The target is a glycosyltransferase from Hyphomicrobiales.

Target sequence: MPAGKDLKIAMVSRMVWSKGADIAVEAVSIARGRGYDVSLSLYGTPDPSNPRSLSEDTLKNWSKLPGIEWHGSTRDVRQIWAAHDLACLPTRGGEGLPRSILEAGACGRAILTTDVPGCRDLVRDGQEGWLVPPDDAAALADRICALALDRQLVAQAGINARQRITSGFTEAHVMAQMSGIYRSFAMKPA

Starting nanobody, numbered sequentially along the chain: QVQLVESGGGLVQPGGSLRLSCVASGFTFSDYSDNWFRQAPGKEREFVAGVSGFFNRAYYADSVKGRFTVSRDDAKNTVYLQMNSLKPEDTGVYYCKRYIYSRNLSLWGQGTQVTVSS

Predicted complex (target, then binder):
């Protein structure tokens, strides 16, 4: 039987299908059903302009499950990461450099995400966090269960994530994402 | 009183099949998940297969995928584990566990022995 302190997981994203909140909710519910002491906090809101946005009713219904809570939006992600052990973004892709996991790693939190472009560029499996297949709540749950049993591993991955993001990786990946912004600037007279 | 009772274990040769049953009594079942675990002597209890009531989906450990099938009969308050192509590594005591979402409560059966031996 698993024994240990509550592993507190947060997901910060727009609440649209491509970000995988449904996968995170299912995985945490599986892990809790197996007897692991884990919880999930969802931060973010539906995007009405996205045809695959999740509804508020869906998010509220998920919050009826034990250990699942939807918080809506927040202005201070540092408070989120201070209160949680692990960042989860089980995205289906289309991310580029996912801002939320960059922010979580910069705050010293381990990153549990999917093996898709962007995410795999940031996270090396077993180092800054872990990569699971997209659309696979069972694989995500298996990883969550394992992490619930080894909190020192989670903490070490968080240290590794901060080092990678703040020292070298952030510059290269931020510049790649920001290149569109730089190209849009014209040379301006002073 | 709420009880889970496993049955269907036994001795079987490698390559054989068994069907385990877990009967729940005293339940109204809309918000729960059922999981099968097994424990070999001297080893930790491990997840085998499960079915989520909320998501209505079955899940399997890698070691049993393609060989085991979990299913439910809600009218009989019973969850089944069909075990095919059994291997000596499948030997152990198999436990049914039900997680009741509304109470954040796990219930365990007493277990049924499965022995795969030539």
């Amino acid at each position: 039987m698993p024994a240990g302190k509550d592993l507190k997981i947060a997901m910060v994203s727009r609440m649209v299908w491509s970000k995988g909140a449904d996968i995170a909710v299912e995985a945490v519910s599986i892990a809790r059903g197996r007897g692991y002491d884990v919880s999930l906090s969802l931060y973010g809101t539906p995007d009405p302009s996205n045809p695959r946005s999740l509804s508020e009713d869906t998010l509220k219904n998920w919050s009826k499950l034990p250990g699942i809570e939807w918080h809506g939006s927040t202005r201070d992600v540092r408070q989120i990461w201070a209160a949680h052990d692990l960042a989860c973004l089980p995205t289906r892709g289309g991310e580029g450099l996912p801002r939320s996991i960059l922010e979580a790693g910069a705050c010293g939190r381990a990153i549990l995400t999917t093996d898709v472009p962007g995410c795999r560029d940031l996270v090396r499996d077993g180092q800054e966090g872990w990569l699971v297949p997209p659309d696979d709540a069972a694989a995500l749950a298996d990883r969550i269960c394992a992490l619930a049993l080894d909190r020192q591993l989670v903490a070490q991955a968080g240290i590794n994530a901060r080092q990678r993001i703040t020292s070298g990786f952030t510059e290269a990946h931020v510049m790649a994402q920001m290149s569109g912004i730089y190209r849009s600037f014209a040379m301006k007279p002073a | 009183q709420v009880q889970l009772v496993e049955s269907g274990g036994g001795l079987v040769q490698p390559g054989g099949s068994l069907r385990l049953s877990c009967v729940a009594s005293g339940f109204t079942f809309s918000d729960y998940s059922d999981n099968w675990f097994r424990q070999a002597p001297g080893k930790e209890r491990e997840f085998v297969a499960g079915v989520s009531g909320f998501f209505n989906r079955a899940y399997y450990a890698d070691s049993v995928k393609g060989r085991f099938t979990v299913s439910r009969d809600d009218a009989k308050n019973t969850v089944y584990l069909q075990m095919n192509s059994l291997k000596p590594e499948d030997t152990g005591v198999y436990y049914c566990k039900r997680y009741i979402y509304s109470r954040n409560l796990s219930l365990w059966g007493q277990g049924t022995q499965v022995t795969v031996s030539s």

Every structure and outcome here is a computed prediction, and none has been tested by experiment.

The binder's G53, in CDR2, has no steady contact with the target. Does G53N undermine what the starting design already does well in the model?

Result: No, it builds on it. Predicted binding improves, and this variant becomes the running best. N53 makes no steady contact either, and the binder's N35 loses its hydrogen bond to the backbone of the target's G33, so the contacts do not explain the gain. Replacing a flexible glycine may help the loop hold a useful shape.

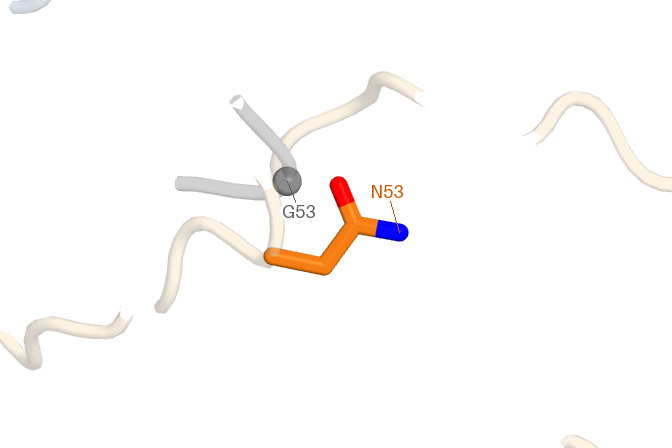
G53N is shown with the old residue in gray and the new one in orange, with no target residue near enough to be drawn in the blue used for the target in these close-ups. Dashes in these pictures mark polar contacts in a single prediction; the description keeps to bonds found in a majority of the models.

The binder's N56, also in CDR2, likewise has no steady partner on the target. How does predicted binding shift, if at all, with N56G?

Result: It shifts downward, and N56 stays. G56 makes no steady contact, so the cause is probably indirect. Glycine allows the backbone more conformations, which could loosen the loop that presents the binder's F55 and R57 to the target.

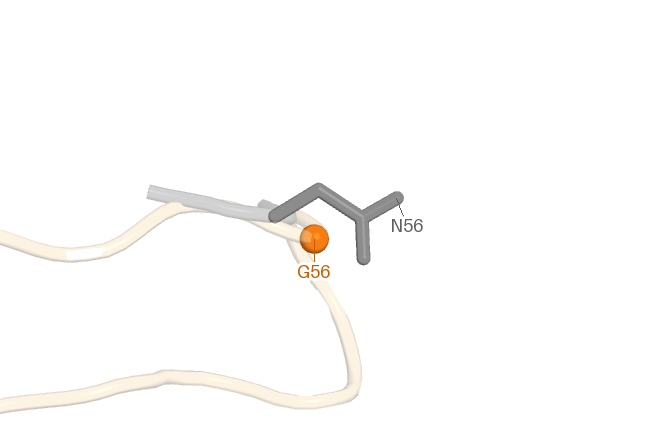
N56G is shown in close-up, with no target residue near enough to be drawn.

The binder's F54 in CDR2 rests against L65, a hydrophobic residue in a target loop. Does F54I weaken or strengthen the predicted association?

Result: It weakens it, and F54 is kept. The model cannot place this variant reliably, so its contacts are unknown. Isoleucine is still hydrophobic, but it is shorter than phenylalanine and branches next to the backbone, so it may reach L65 less well.

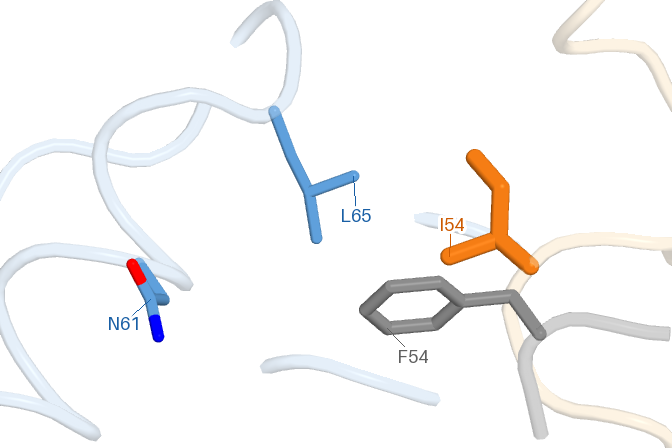
F54I is shown with the target's N61 and L65.

The binder's Y101, in CDR3, also lies against the target's L65. Is the Y101Q variant predicted to bind better than the running best, worse, or the same?

Result: Worse, so Y101 remains. No dependable binding arrangement emerges. Glutamine can form hydrogen bonds, as tyrosine can, but it lacks the broad ring, which is probably what suits this partly hydrophobic surface.

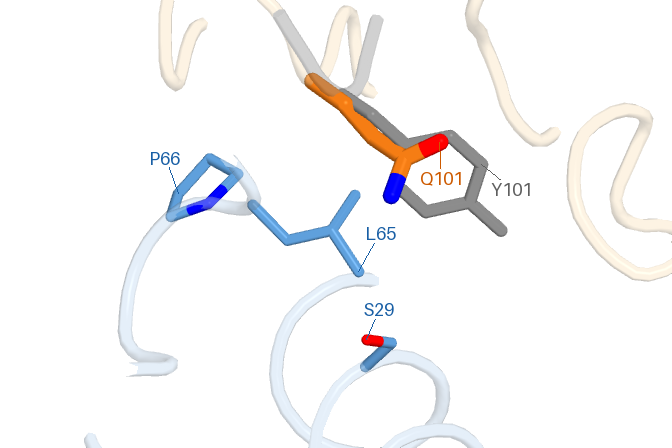
Y101Q is shown with the target's S29, L65 and P66.

The binder's F54 and Y101 approach the target's L65 from different loops. If F54L and Y101S were made together, would you expect a stronger or weaker binder?

Result: Much weaker in the prediction, and the pair is dropped. The variant has no well-defined position on the target. Two rings beside L65 are gone at once, and serine replaces very little of tyrosine's surface. That is a plausible cause, but this variant cannot separate the effects of the two changes.

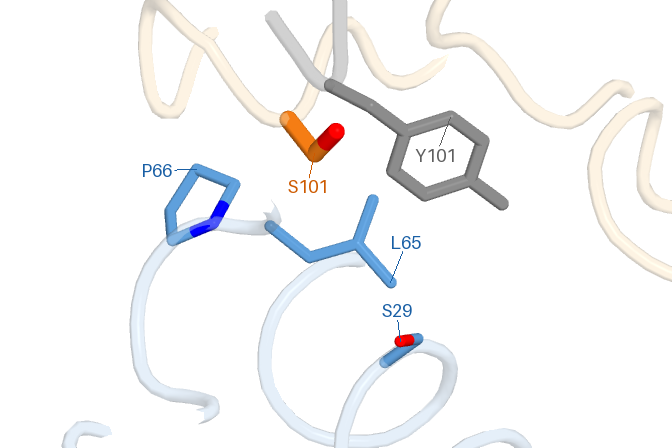
Y101S is shown with the target's S29, L65 and P66.

The binder's N35, in CDR1, only grazes the target's G33, while its F55 in CDR2 lies across V25, E26 and S29 on a target helix. Does combining N35D and F55P undermine the running best's predicted binding?

Result: Yes, it undermines it severely, and neither change is kept. The model finds no convincing way to dock the variant. Proline removes the ring and restricts the backbone, while aspartate brings a negative charge near a backbone carbonyl. Either could be responsible.

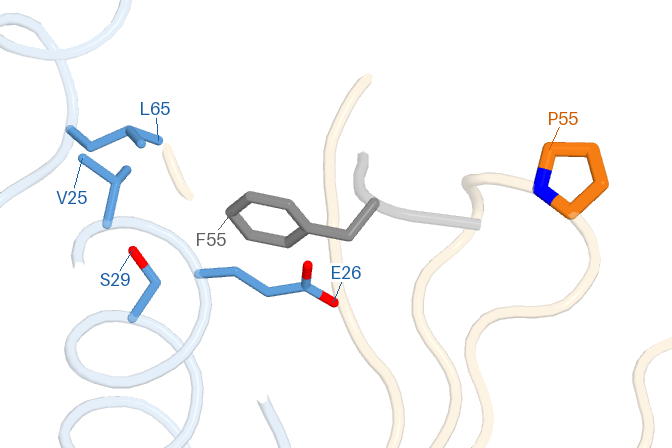
F55P is shown with the target's V25, E26, S29 and L65, with the variant laid onto the earlier design's pose.

Along with F55, the binder's Y59 in CDR2 meets that helix, forming a hydrogen bond to the target's E26 and pressing against its I30 and the nearby A138. Which way, if any, does predicted binding move with F55G and Y59S?

Result: It moves sharply downward, and the running best stands. The variant's placement is uncertain. Glycine has no side chain to cover the helix, and serine's hydroxyl sits far closer to the backbone than tyrosine's. The loss of so much surface probably matters, though the share of each change is unknown.

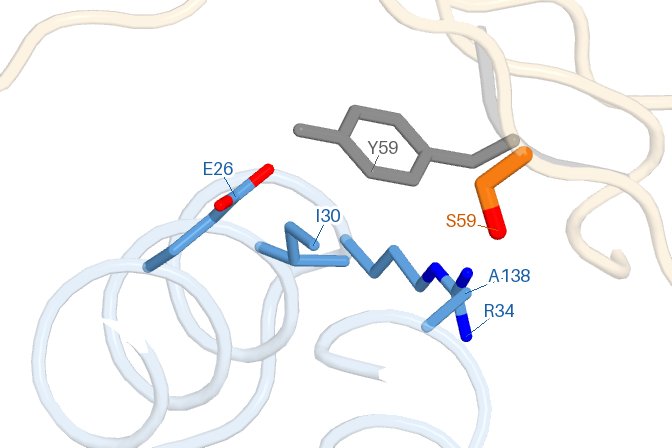
Y59S is shown with the target's E26, I30, R34 and A138, with the variant superimposed on the earlier design's pose.

In CDR2, the binder's S52 has no steady target contact, and F54 leans on the target's L65. Does the variant with S52N and F54V weaken or strengthen the modelled association?

Result: It does neither, and it is not carried forward. N52 finds no steady partner, and V54 only brushes L65. The binder's Y101 leaves L65 and its N104 leaves the target's P66, but N35 regains its hydrogen bond to the backbone of G33, and Y101 forms one to the backbone of S29. New bonds to the target helix may offset the lost packing on the target loop.

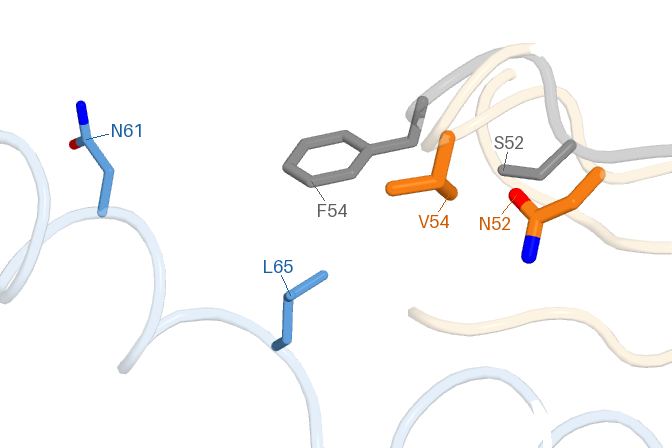
F54V and S52N are shown with the target's N61 and L65.

In CDR3, the binder's Y99 covers the target's G33, and Y101 sits against L65. Is the variant with Y99E and Y101W expected to bind better, worse, or the same?

Result: Far worse, so both tyrosines stay. No trustworthy complex is predicted. Glycine leaves the helix backbone exposed, which suits a flat ring and probably suits a charged glutamate poorly. Tryptophan keeps a ring at 101 but may be too bulky, and the two effects cannot be told apart.

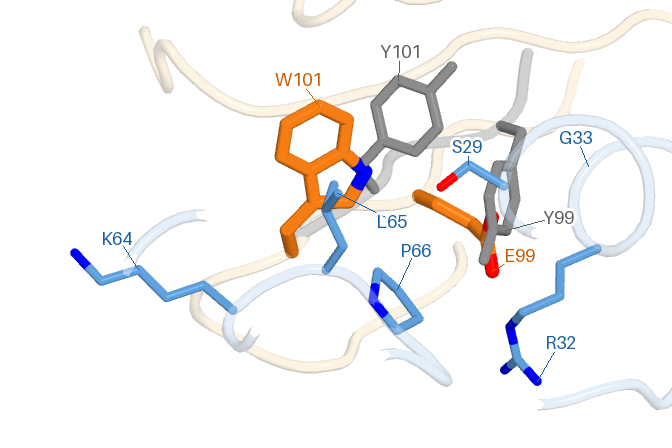
Y101W and Y99E are shown with the target's S29, R32, G33, K64, L65 and P66.

The binder's F54 contacts the target's L65, while A58, further along CDR2, has no steady partner. Would F54L together with A58T give a stronger or weaker predicted binder?

Result: Much stronger in the model, and this variant becomes the running best. L54 keeps the packing against L65, and T58 makes no steady contact, so the contacts do not account for so large a gain. Leucine may fit L65 more comfortably, or threonine, which favors extended backbones, may steady the end of CDR2. Neither can take the credit alone. F54L also appeared in the much poorer variant with Y101S, which suggests that Y101S was the trouble there.

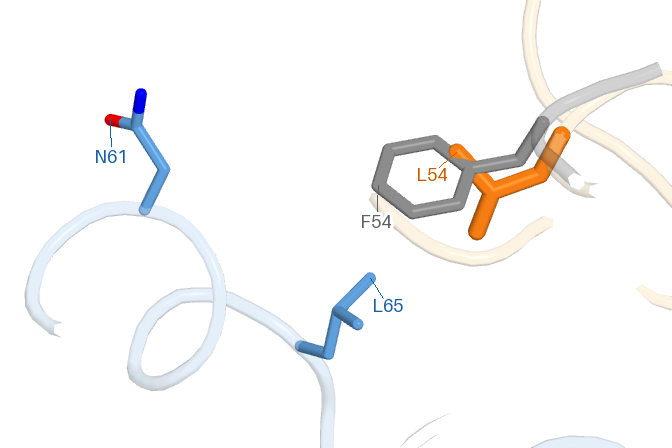
F54L is shown with the target's N61 and L65.

The binder's F55 now touches the target's E26 and S29, and its R57 in CDR2 lies against E26 and forms a salt bridge with it. Do F55H and R57K together undermine the running best's predicted hold on the target?

Result: Yes, they undermine it badly, and both are discarded. The model does not settle on a bound position. The changes look conservative, since one keeps a ring and the other a positive charge. However, histidine is smaller and more polar than phenylalanine, and lysine lacks arginine's flat, multi-pronged tip, so either may fit the helix less well.

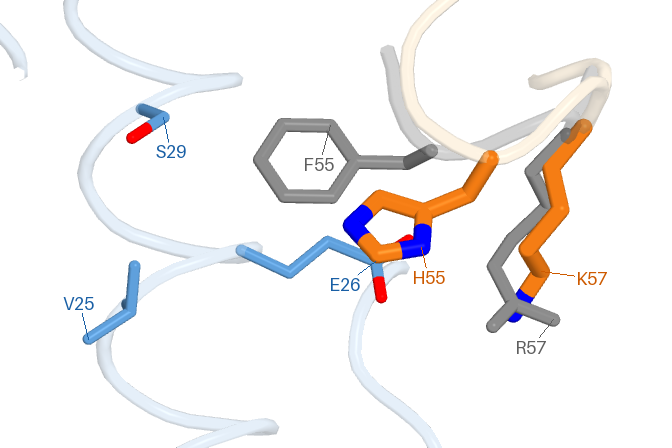
F55H and R57K are shown with the target's V25, E26 and S29, with the variant placed in the earlier design's pose.

The binder's R57 pairs with the target's E26, and its K97 in CDR3 donates a hydrogen bond to the backbone of G33. How does predicted binding shift, if at all, with R57N and K97S?

Result: It shifts upward, and both changes join the running best. N57 forms a hydrogen bond to E26 in place of the salt bridge, S97 has no steady contact, and F55 gains a contact with the target's I30. Shorter side chains may let the binder settle more snugly, and losing K97 may ease repulsion from the target's R32 and R34. Whichever change matters more, the model requires neither the salt bridge nor the lysine's hydrogen bond.

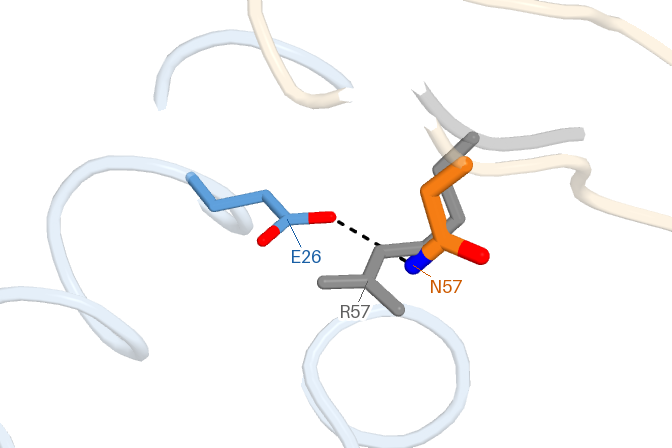
R57N is shown with the target's E26.

The binder's Y59 still bonds to the target's E26 and covers I30 and A138, while Y101 now rests on S29. Does the variant with Y59I and Y101V weaken or strengthen the computed association?

Result: It weakens it greatly and is set aside. Its contacts cannot be read with confidence. Both replacements are hydrophobic but have less reach than tyrosine, and isoleucine has no hydroxyl to offer E26. Hydrophobicity alone seems insufficient at one or both positions.

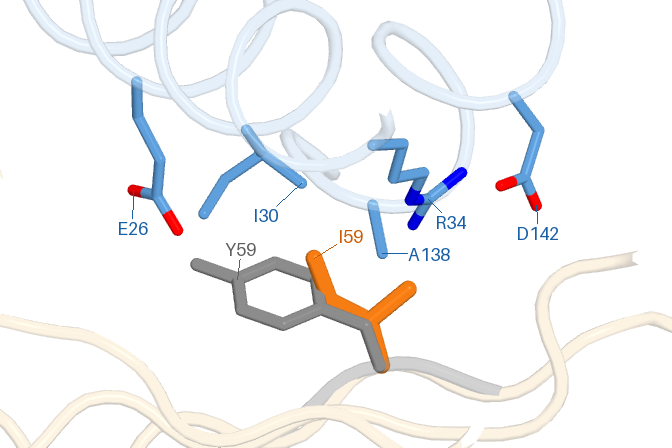
Y59I is shown with the target's E26, I30, R34, A138 and D142, with the variant laid onto the earlier design's pose.

The binder's Y99 continues to lie over the target's G33. Is the Y99K variant predicted to bind better than the running best, worse, or the same?

Result: Far worse, and Y99 is retained. The model gives no reliable placement, but this time a single change is responsible. Lysine offers no flat face to lay over the glycine, and its positive charge may be unwelcome near the target's R32 and R34.

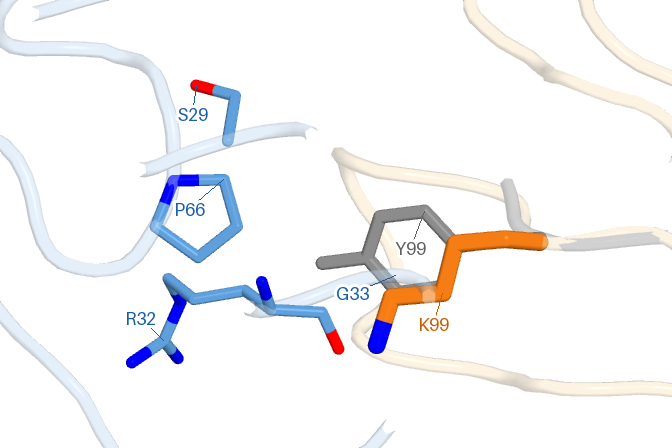
Y99K is shown with the target's S29, R32, G33 and P66, with the variant superimposed on the earlier design's pose.

Consider again the binder's Y99 and its contact with the target's G33. If Y99L were made, would you expect a stronger or weaker binder?

Result: Much weaker by prediction, and the running best is unchanged. The bound arrangement is again uncertain. Leucine is uncharged, so charge cannot explain all the losses at this position. Glutamate, lysine and leucine all lack a flat aromatic ring, which is probably what the shallow surface at G33 favors.

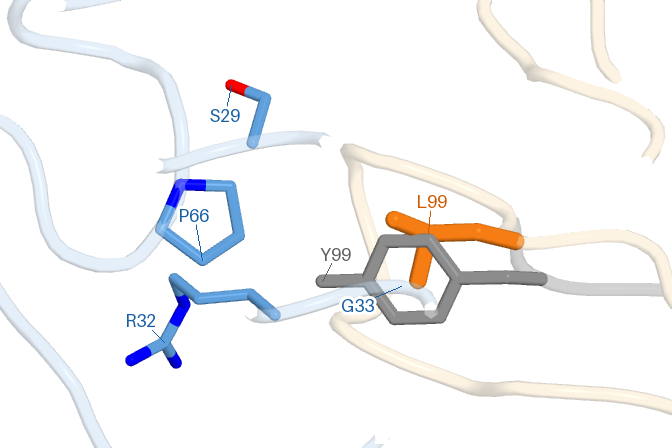
Y99L is shown with the target's S29, R32, G33 and P66.

The binder's Y101 sits against S29 on the target helix. Does Y101L undermine what the running best does well in the model?

Result: Yes, it undermines it heavily, so Y101 stays. L101 contacts the target's L65 instead, and Y99 picks up a contact with R32. Meanwhile the binder's L54 loses L65, and F55 loses both S29 and I30. The tyrosine therefore seems to help keep CDR2 seated, and a new hydrophobic contact can come at the cost of more valuable ones.

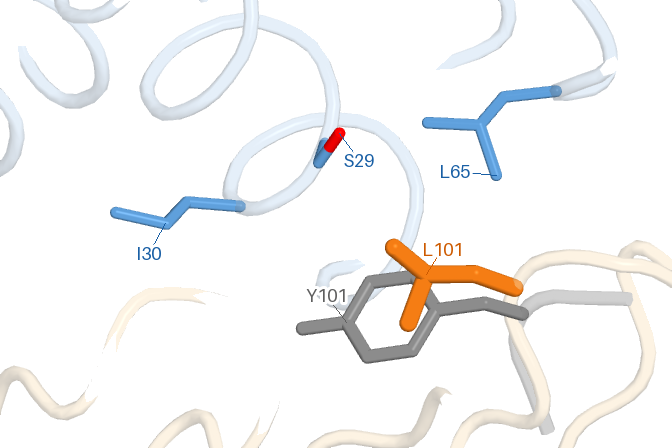
Y101L is shown with the target's S29, I30 and L65.

The binder's N104, in CDR3, touches P66 in the target loop. What happens to predicted binding with N104D?

Result: It doesn't shift appreciably, and N104 is kept. D104 preserves the contact with P66 and adds a salt bridge to the target's R32. The attraction may be cancelled by the cost of drawing two charged groups away from water.

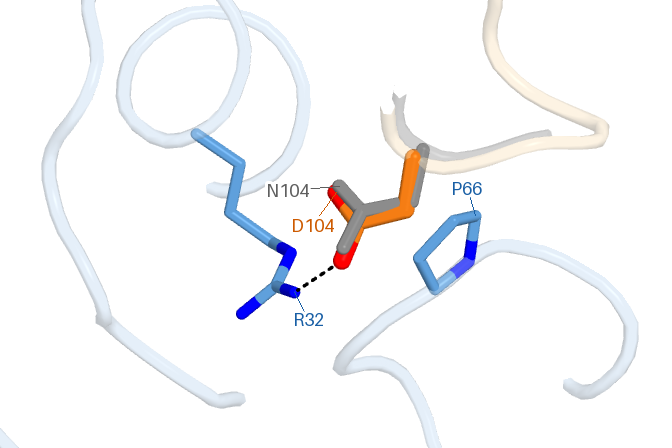
N104D is shown with the target's R32 and P66.

The best design overall carries G53N, F54L, R57N, A58T and K97S. It is predicted to bind far better than the starting design, and its interface is modelled with confidence.

Final sequence: QVQLVESGGGLVQPGGSLRLSCVASGFTFSDYSDNWFRQAPGKEREFVAGVSNLFNNTYYADSVKGRFTVSRDDAKNTVYLQMNSLKPEDTGVYYCSRYIYSRNLSLWGQGTQVTVSS

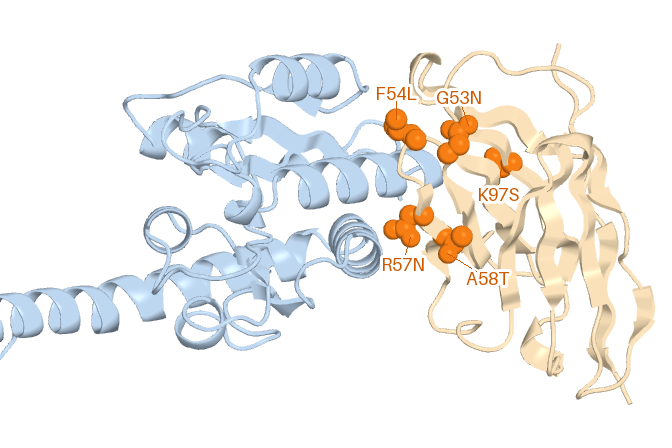
The whole final complex is shown with the target in pale blue, the binder in pale orange, and the side chains that differ from the start as orange spheres.

The predictions favor a binder that lays aromatic rings along the target helix from E26 to R34. The clearest cases are the binder's Y99 over G33 and Y101 against S29, where even single replacements lower predicted binding. F55 covers the target's E26, S29 and I30, and Y59 bonds to E26 while covering I30 and A138. Both appear worth keeping, although they were changed only in pairs. The framework residues F37 and F47 rest against the target's R34 and were never varied.

Around those rings, the model favors leucine at binder position 54 against L65, alongside threonine at 58, and a neutral hydrogen-bonding asparagine at 57 facing E26, alongside a small serine at 97. It prefers asparagine to glycine at 53 and 56, perhaps for loop shape, and accepts either asparagine or aspartate at 104 beside P66. The binder's D62 remains close to the like-charged D142 of the target, a possible repulsion that is untested.

The predictions argue against replacing the rings at 55, 59, 99 and 101 with small, charged or aliphatic side chains, and against isoleucine alone at 54. They also give little reason to pursue salt bridges for their own sake, since predicted binding improves in a variant that gives one up and stays level in a variant that adds one.